The target is a DUF4296 domain-containing protein from Rhodocytophaga: MKKIVIISFLFLLSCGEPDNKPEGLLSKEQMINILTDIHIAEAKANRSQLRSYDSIQVYYKSLEKDVFKKYKVDTTVYKQSYTYYLEHMEVMDEIYTAVVDTLNMREGFSRIE

The starting binder is a nanobody (VHH): QVQLVESGGGVVQTGDSLMLSCTVSGHIYIIPGIGWFRQTPRKQREFVAAIILLEEITIYGNSVKGRFTVSRDNAKNMVYLRMNSLKPEDTAVYFCAVGQTVLQLPYKPEHYAYWGQGTQVTVSS

Structure prediction before any mutation:
């Protein structure tokens, strides 16, 4: 008895992603949330009454780490995702616009001075 | 209160290398990023390269990618633009600029608050 071997030709590989997306690319929604909170952290550090630029930078970096903890995001994945979106300007423009809209809504709602 | 000074410009030949420096001084609490732009008389400023200092991310314009490298010297508060394989099309006034906030698009000149006076780079054929 001869076994019939069915060779399946899979042409699905021809539809591969041309964008060279990094592993675990953060979604646009994740980037919007993270960048919004990073900007708030910058504002908090700038309004601190710390007396040196080095102290303000160290404080900002601690607040930045808290943002990454909140969203459970690895810093390497964040940097790779940020770089990817910066190289895709149309998508990055959308992310930026959404962050600005989110900040404007929060400032109007909270009345941040 | 924030001052940027470019240096290292000059006249070079096609294929040469040149390194520009940008020194940032004055009172700025968090430096989000430093960008390089260039301008010719007939064109708007073209994005060349940027470094997002806190993230250590470098971004390049398509016309210079693979030829130019941006780097920094943390100890001296300086940023460098190394330009390799220069072409006549690279002839321009080169400006460095500092961003307003960590929330910026590095390729948009309107997102930069402080600018240097520029340094001329001329590439002869």
């Amino acid at each position: 008895m001869k076994k019939i071997v069915i060779i399946s030709f899979l042409f699905l590989l021809s539809c591969g992603e041309p964008d060279n997306k990094p592993e675990g690319l953060l979604s646009k929604e994740q980037m919007i949330n993270i960048l919004t909170d990073i900007h708030i952290a910058e504002a908090k550090a700038n309004r601190s009454q710390l007396r040196s630029y080095d102290s303000i930078q160290v404080y900002y970096k601690s607040l930045e780490k808290d943002v990454f903890k909140k969203y459970k995001v690895d810093t390497t994945v964040y940097k790779q995702s940020y770089t990817y979106y910066l190289e895709h300007m149309e998508v990055m423009d959308e992310i930026y616009t959404a962050v600005v809209d989110t900040l404007n809504m929060r400032e109007g709602f909270s009345r941040i001075e | 209160q924030v001052q940027l000074v470019e240096s290292g410009g000059g006249v070079v030949q096609t294929g040469d290398s040149l390194m520009l420096s940008c020194t940032v001084s004055g009172h700025i609490y968090i430096i989000p990023g430093i960008g390089w732009f260039r301008q010719t008389p007939r064109k708007q400023r073209e994005f060349v390269a940027a470094i997002i200092l806190l993230e250590e991310i470098t971004i390049y314009g398509n016309s210079v990618k693979g030829r130019f490298t941006v780097s920094r010297d943390n100890a001296k508060n300086m940023v460098y633009l190394r330009m390799n394989s220069l072409k006549p099309e690279d002839t321009a006034v080169y400006f460095c600029a500092v961003g307003q906030t960590v929330l910026q698009l590095p390729y948009k000149p309107e997102h930069y608050a402080y600018w240097g006076q520029g340094t001329q780079v001329t590439v002869s054929s």

Numbering is sequential along each chain, with no antibody scheme. The target's site is helical, mixing aromatic and nonpolar residues (Tyr60, Tyr82, Leu86, Met89, Tyr96, Val99) with polar and charged ones (His39, Glu42, Asn46, Glu64, Asp93). All three binder CDR loops reach it.

Structures and outcomes here are computed predictions, with no binding measurements behind them. Each variant is made from the parent, the best design so far, and compared with it.

## Variant 1

Is Y29G+G99L harmful or helpful to the complex?

Result: Predicted helpful, and this becomes the parent. In CDR1, Gly29 gives up the ring's packing against target Tyr53 and Ile56, but neighbouring Ile30 gains packing and a backbone hydrogen bond with target Asn46. Glycine may let the loop settle differently. Leu99 in CDR3 makes no steady contact, though it could contribute indirectly.

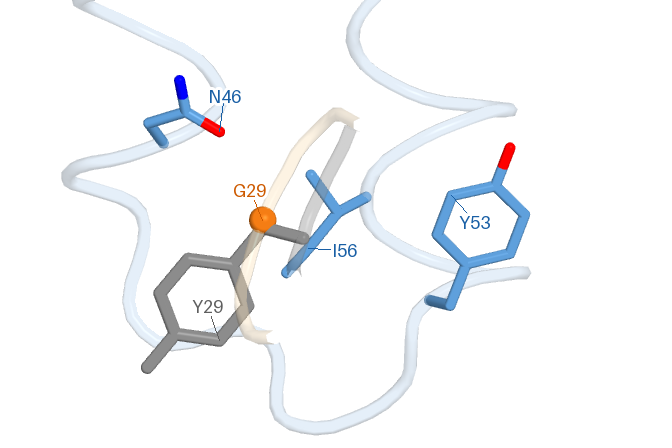
Y29G beside target Asn46, Tyr53 and Ile56, with the old side chain gray, the new one orange and target residues blue. Throughout, dashed lines are the polar contacts of just the one model drawn; only those that persist from model to model count as bonds in the text.

## Variant 2

How does I30L+P106K+Y107F rate as a modification to binding?

Result: Most likely neutral, by prediction, so the parent stays. Leu30 keeps isoleucine's contacts. In CDR3, Lys106 trades packing against target Leu86 for hydrogen bonds to Tyr82 and Tyr96, while Phe107 still lies against target Met89 but loses tyrosine's hydrogen bonds. Gains and losses may cancel.

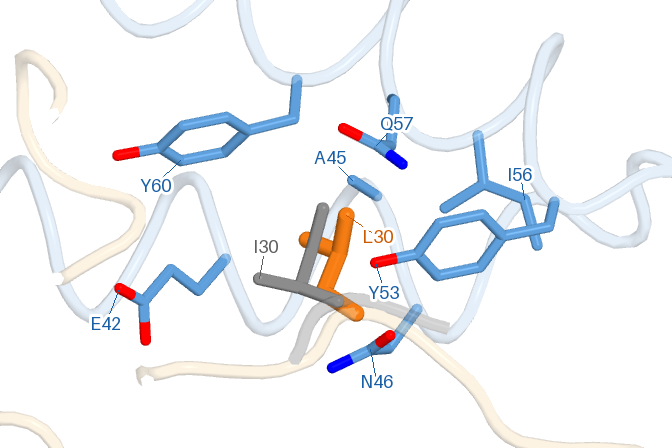
I30L among target Glu42, Asn46, Ile56 and Tyr60.

## Variant 3

Will L54S+E55H+Y107G let the binder engage the target more strongly?

Result: No, far less strongly in the model. In CDR2, Ser54 stays against target Tyr60, and His55 reaches target Ile38 and Tyr78. Gly107, however, loses the contacts with target Met89 and Asp93. Since phenylalanine is tolerated there in variant 2, removing the ring is a plausible cause.

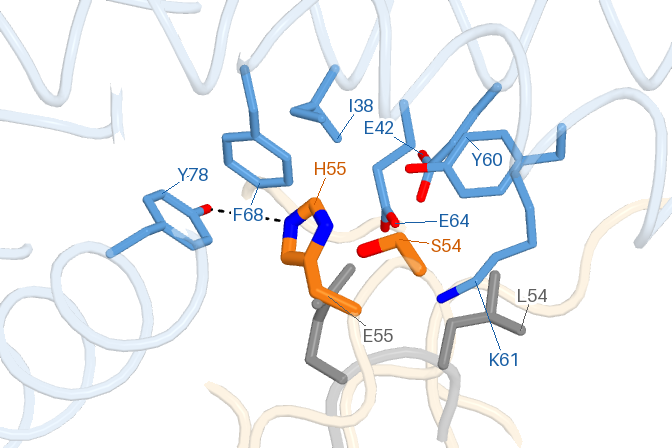
E55H and L54S near target Ile38, Tyr60, Lys61 and Tyr78.

## Variant 4

Is P32Y+L105H harmful or helpful to the complex?

Result: Predicted helpful, and both substitutions carry forward. Where proline only grazes the target, Tyr32 in CDR1 packs against and hydrogen-bonds to target Tyr82. His105 in CDR3 keeps leucine's contacts with target Met92 and Tyr96, adds Met89 and bonds to the backbone of Leu86. Rings with polar groups seem to suit this mixed surface, though neither can be credited alone.

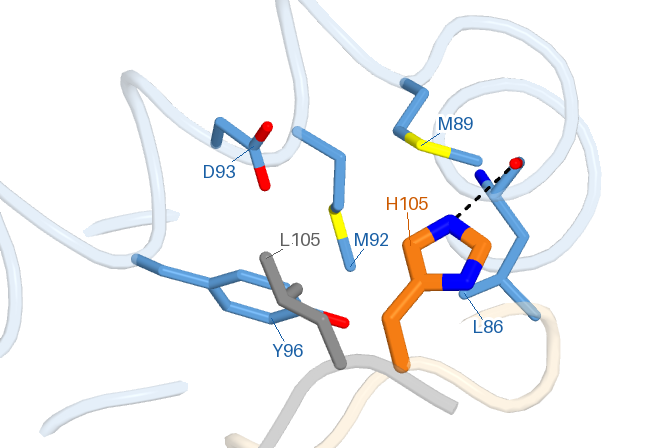
L105H among target Leu86, Met89, Met92 and Tyr96.

## Variant 5

How does T101R+K108M rate as a modification to binding?

Result: Most likely very harmful, by prediction. In CDR3, Arg101 gives up threonine's packing against target His39 and only brushes Glu42. Met108 still touches target Met89 but, being uncharged, cannot keep lysine's salt bridge to target Asp93. Either loss could matter.

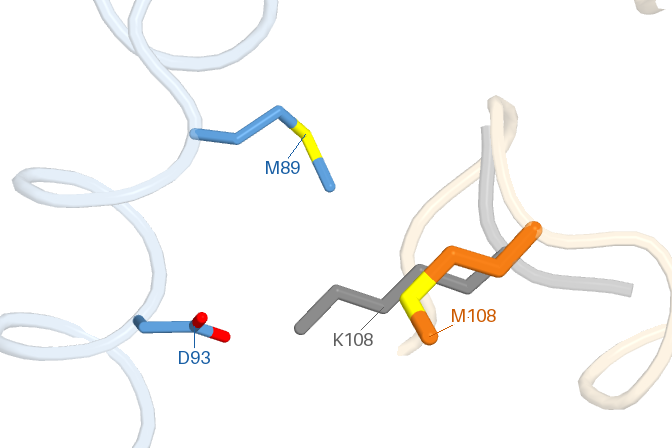
K108M beside target Met89 and Asp93.

## Variant 6

Will E55G+H105L+Y107R let the binder engage the target more strongly?

Result: No, less strongly in the model. Each position loses a hydrogen bond: Gly55 to target Lys79, Leu105 to the target's Leu86 backbone, and Arg107 to target Glu87. Packing around target Met89 survives, suggesting that the polar contacts add something beyond it.

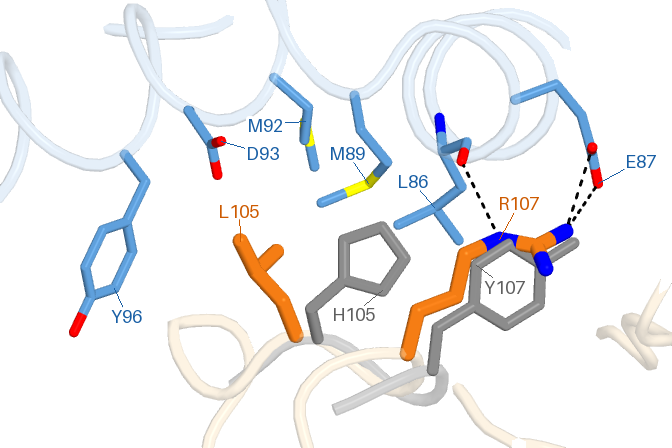
H105L and Y107R near target Leu86, Glu87 and Met89.

## Variant 7

Is L54S+E55T+Q100L harmful or helpful to the complex?

Result: Predicted helpful, and this becomes the parent. Thr55 keeps the backbone bond to target Lys79 while removing a negative charge near target Glu64, to which Ser54 now hydrogen-bonds. Replacing repulsion with a hydrogen bond may explain the gain. Leu100 in CDR3, like glutamine, only grazes target Glu42. L54S also appears in variant 3, so its partners there look more responsible for that loss.

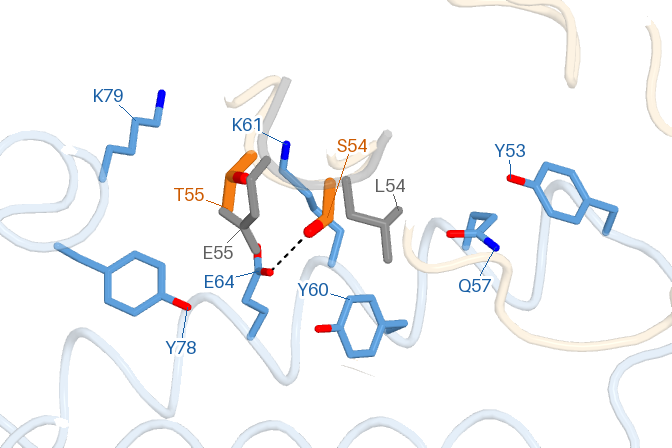
L54S and E55T near target Tyr60, Glu64 and Lys79.

## Variant 8

How does I28Y+V102R+L103F rate as a modification to binding?

Result: Most likely very harmful, by prediction. In CDR3, Arg102 gains a salt bridge to target Glu42 but loses valine's packing against Ile38 and His39. Phe103 touches more of the target, and Tyr28 stays peripheral. Elsewhere, binder Ser54, Asn77 and His105 each lose a hydrogen bond, so the added bulk may shift the whole fit.

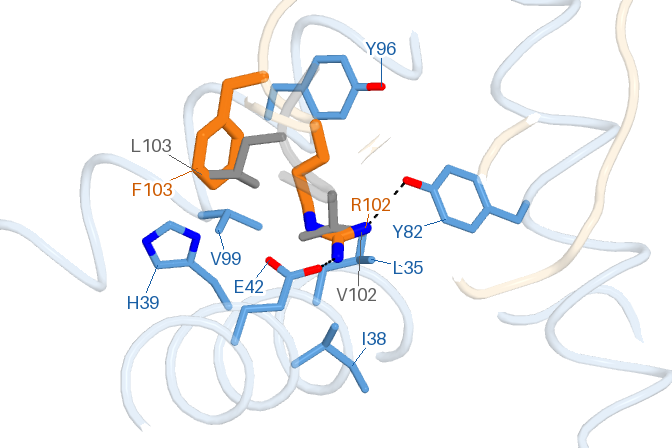
V102R and L103F among target Ile38, His39, Glu42 and Tyr96.

## Variant 9

Will G29A+S54T let the binder engage the target more strongly?

Result: No, about as strongly in the model, so the parent stays. Ala29, like glycine, hardly meets the target. Thr54 remains against target Tyr60 and exchanges the hydrogen bond with Glu64 for a backbone bond to Lys61. There appears to be room for both added methyl groups.

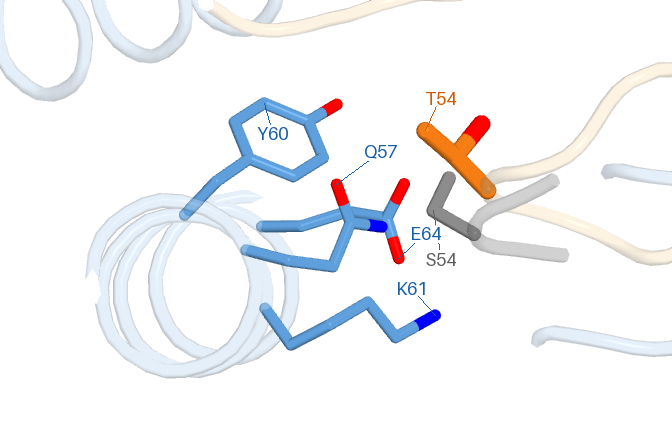
S54T near target Tyr60, Lys61 and Glu64.

## Variant 10

Is L100N+T101N+L103D harmful or helpful to the complex?

Result: Predicted very harmful. No reliable binding arrangement emerges, so the new contacts are unknown. In the parent, Thr101 hydrogen-bonds to target His39 and Glu42, and binder Leu103 rests against target His39 and Val99. Burying aspartate in leucine's place is plausibly costly, though the asparagines may contribute.

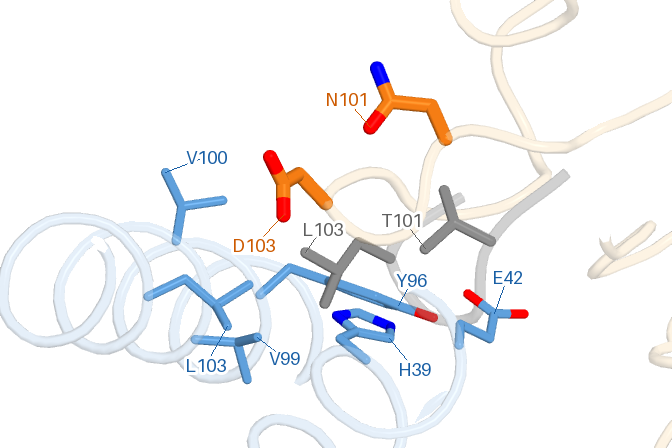
L103D and T101N with target His39, Glu42 and Val99.

## Variant 11

How does L53F+S54T+L103W rate as a modification to binding?

Result: Most likely very harmful, by prediction, and the binder cannot be placed reliably. S54T is tolerated in variant 9, which points toward the aromatics. Trp103 may be too large for leucine's place against target His39 and Val99. Phe53 replaces a CDR2 leucine that only skims target Tyr53, but cannot be excluded.

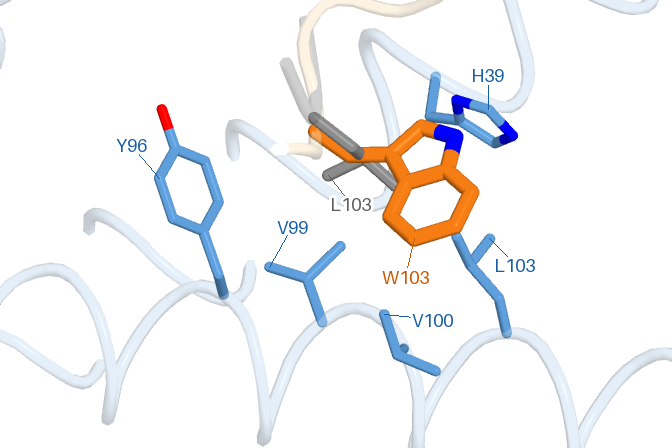
L103W with target His39, Tyr96 and Val99.

## Variant 12

Will G29K+S54Y+I57Y let the binder engage the target more strongly?

Result: No, less strongly in the model. Lys29 reaches target Asn46, but Tyr54 loses serine's bond to target Glu64, and Tyr57 in CDR2 trades target Tyr82 for Thr83. Binder Ile30, Ile31 and Ile59 each lose a contact, suggesting that the larger side chains displace their neighbours.

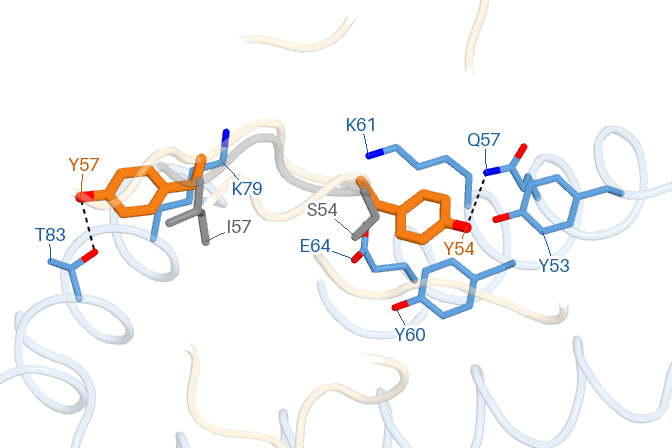
S54Y and I57Y near target Tyr60, Glu64, Lys79 and Thr83.

## Variant 13

Is G29A+I30L+L53V harmful or helpful to the complex?

Result: Neither; it is predicted roughly neutral, and the parent stays. Leu30 reproduces isoleucine's packing and its backbone bond to target Asn46, while Ala29 and Val53 remain at the margin. As in variant 2, either branched nonpolar residue seems to serve at binder position 30.

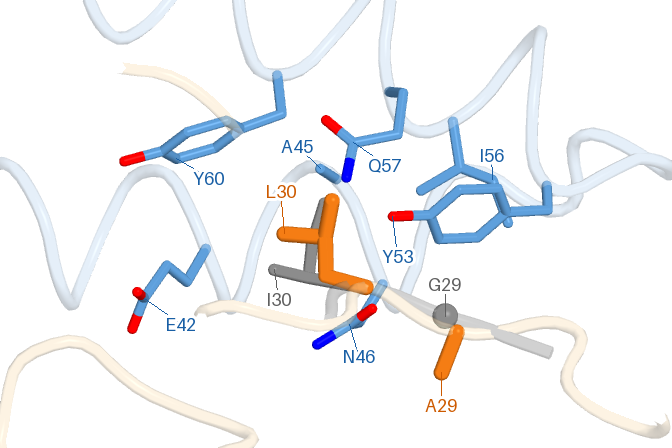
I30L and G29A among target Ala45, Asn46, Ile56 and Tyr60.

## Variant 14

How does G29S+I30D rate as a modification to binding?

Result: Most likely very harmful, by prediction. Asp30 loses isoleucine's packing against target Glu42, Ala45, Ile56 and Tyr60, along with the backbone bond to Asn46. A carboxylate probably suits this largely nonpolar patch poorly, especially beside a glutamate. Ser29 gains contacts with target Ile56 and Gln57, apparently too little to compensate.

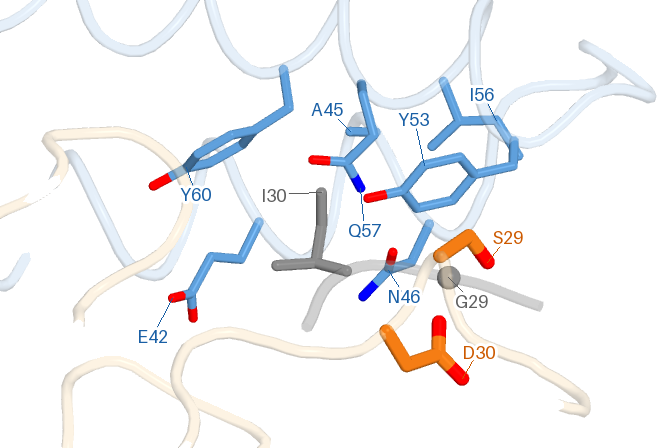
I30D and G29S among target Glu42, Asn46, Ile56 and Gln57.

## Variant 15

Will T55D+P106R let the binder engage the target more strongly?

Result: No, far less strongly in the model, which finds no dependable complex. Asp55 restores a negative charge at a position near target Glu64, and Arg106 replaces a proline resting on target Leu86. Lysine is tolerated at 106 in variant 2, on an earlier parent, so neither positive charge nor losing proline is a sufficient explanation.

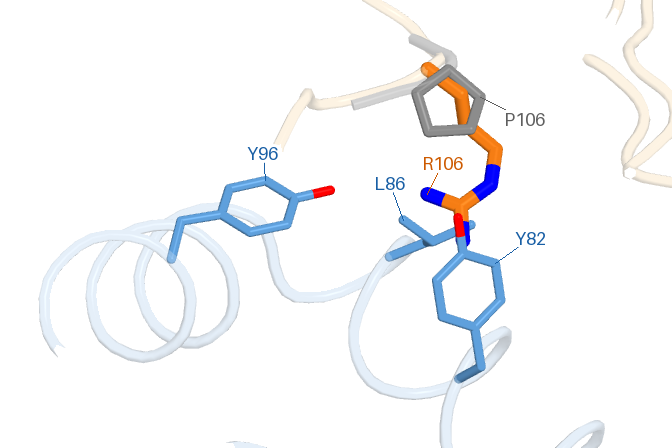
P106R laid onto the parent's pose, with target Tyr82, Leu86 and Tyr96.

## Variant 16

Is T55D+T101S+K108R harmful or helpful to the complex?

Result: Neither; it is predicted roughly neutral, and the parent stays. Ser101 preserves the hydrogen bonds to target His39 and Glu42, and Arg108 the salt bridge to target Asp93. Asp55 keeps its backbone bond to target Lys79 despite nearby Glu64. Its tolerance here implicates P106R in variant 15.

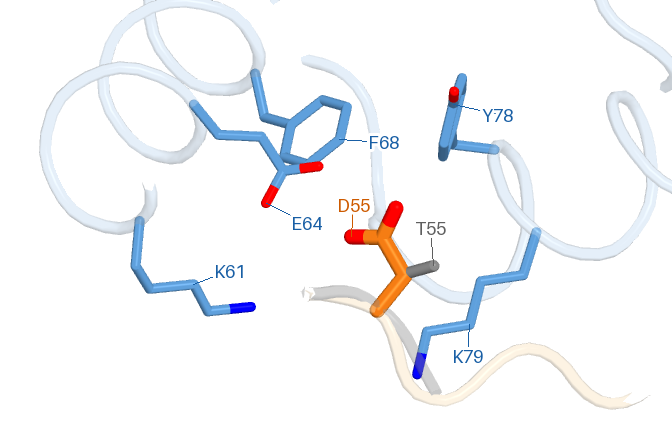
T55D near target Lys61, Glu64 and Lys79.

## Variant 17

How does S54Q+L103V rate as a modification to binding?

Result: Most likely harmful, by prediction. The longer Gln54 bonds to target Gln57 and Lys61 instead of Glu64, while binder Ile30 and Ile31 each lose a contact. Val103 still meets target His39 and Val99, perhaps less snugly than leucine. The contacts do not settle which substitution matters.

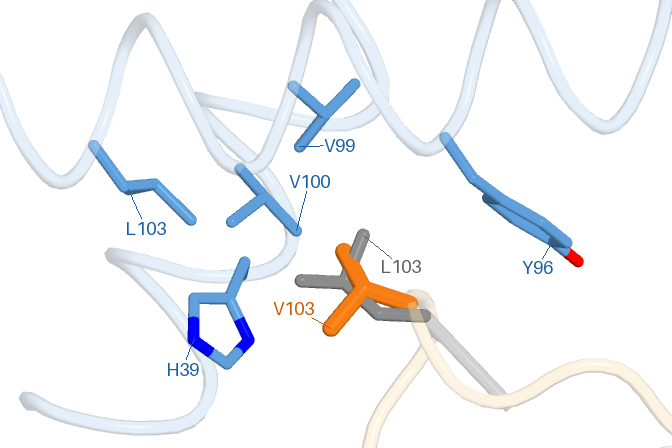
L103V beside target His39, Tyr96 and Val99.

## The final design

The best design is variant 7, carrying Y29G+P32Y+L54S+E55T+G99L+Q100L+L105H and predicted to bind far better than the start: QVQLVESGGGVVQTGDSLMLSCTVSGHIGIIYGIGWFRQTPRKQREFVAAIILSTEITIYGNSVKGRFTVSRDNAKNMVYLRMNSLKPEDTAVYFCAVLLTVLQHPYKPEHYAYWGQGTQVTVSS

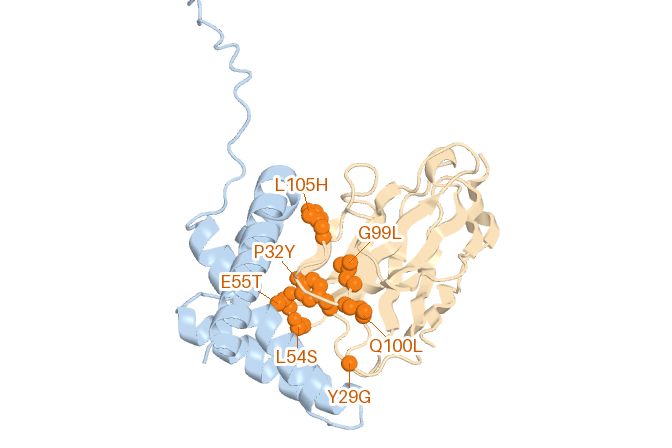
The final complex, with the target pale blue, the binder pale orange and side chains that differ from the start as orange spheres.

The predictions favor medium-sized nonpolar side chains at the binder's main packing positions: isoleucine or leucine at 30 against target Ile56 and Tyr60, valine at 102 against target Ile38, and leucine at 103 against target His39 and Val99. They also favor rings that both pack and hydrogen-bond, with Tyr32, His105 and Tyr107 along target Tyr82, Leu86, Glu87 and Met89.

Around these, the favored binder has glycine or alanine at 29, serine or threonine at 54 and 101, threonine or aspartate at 55, and a positive charge at 108 facing target Asp93. Although substitutions come in groups, making individual blame an inference, the predictions argue against aspartate at 30 or 103, bulky replacements at 54 or 101 to 103, arginine at 106, and removing the ring at 107.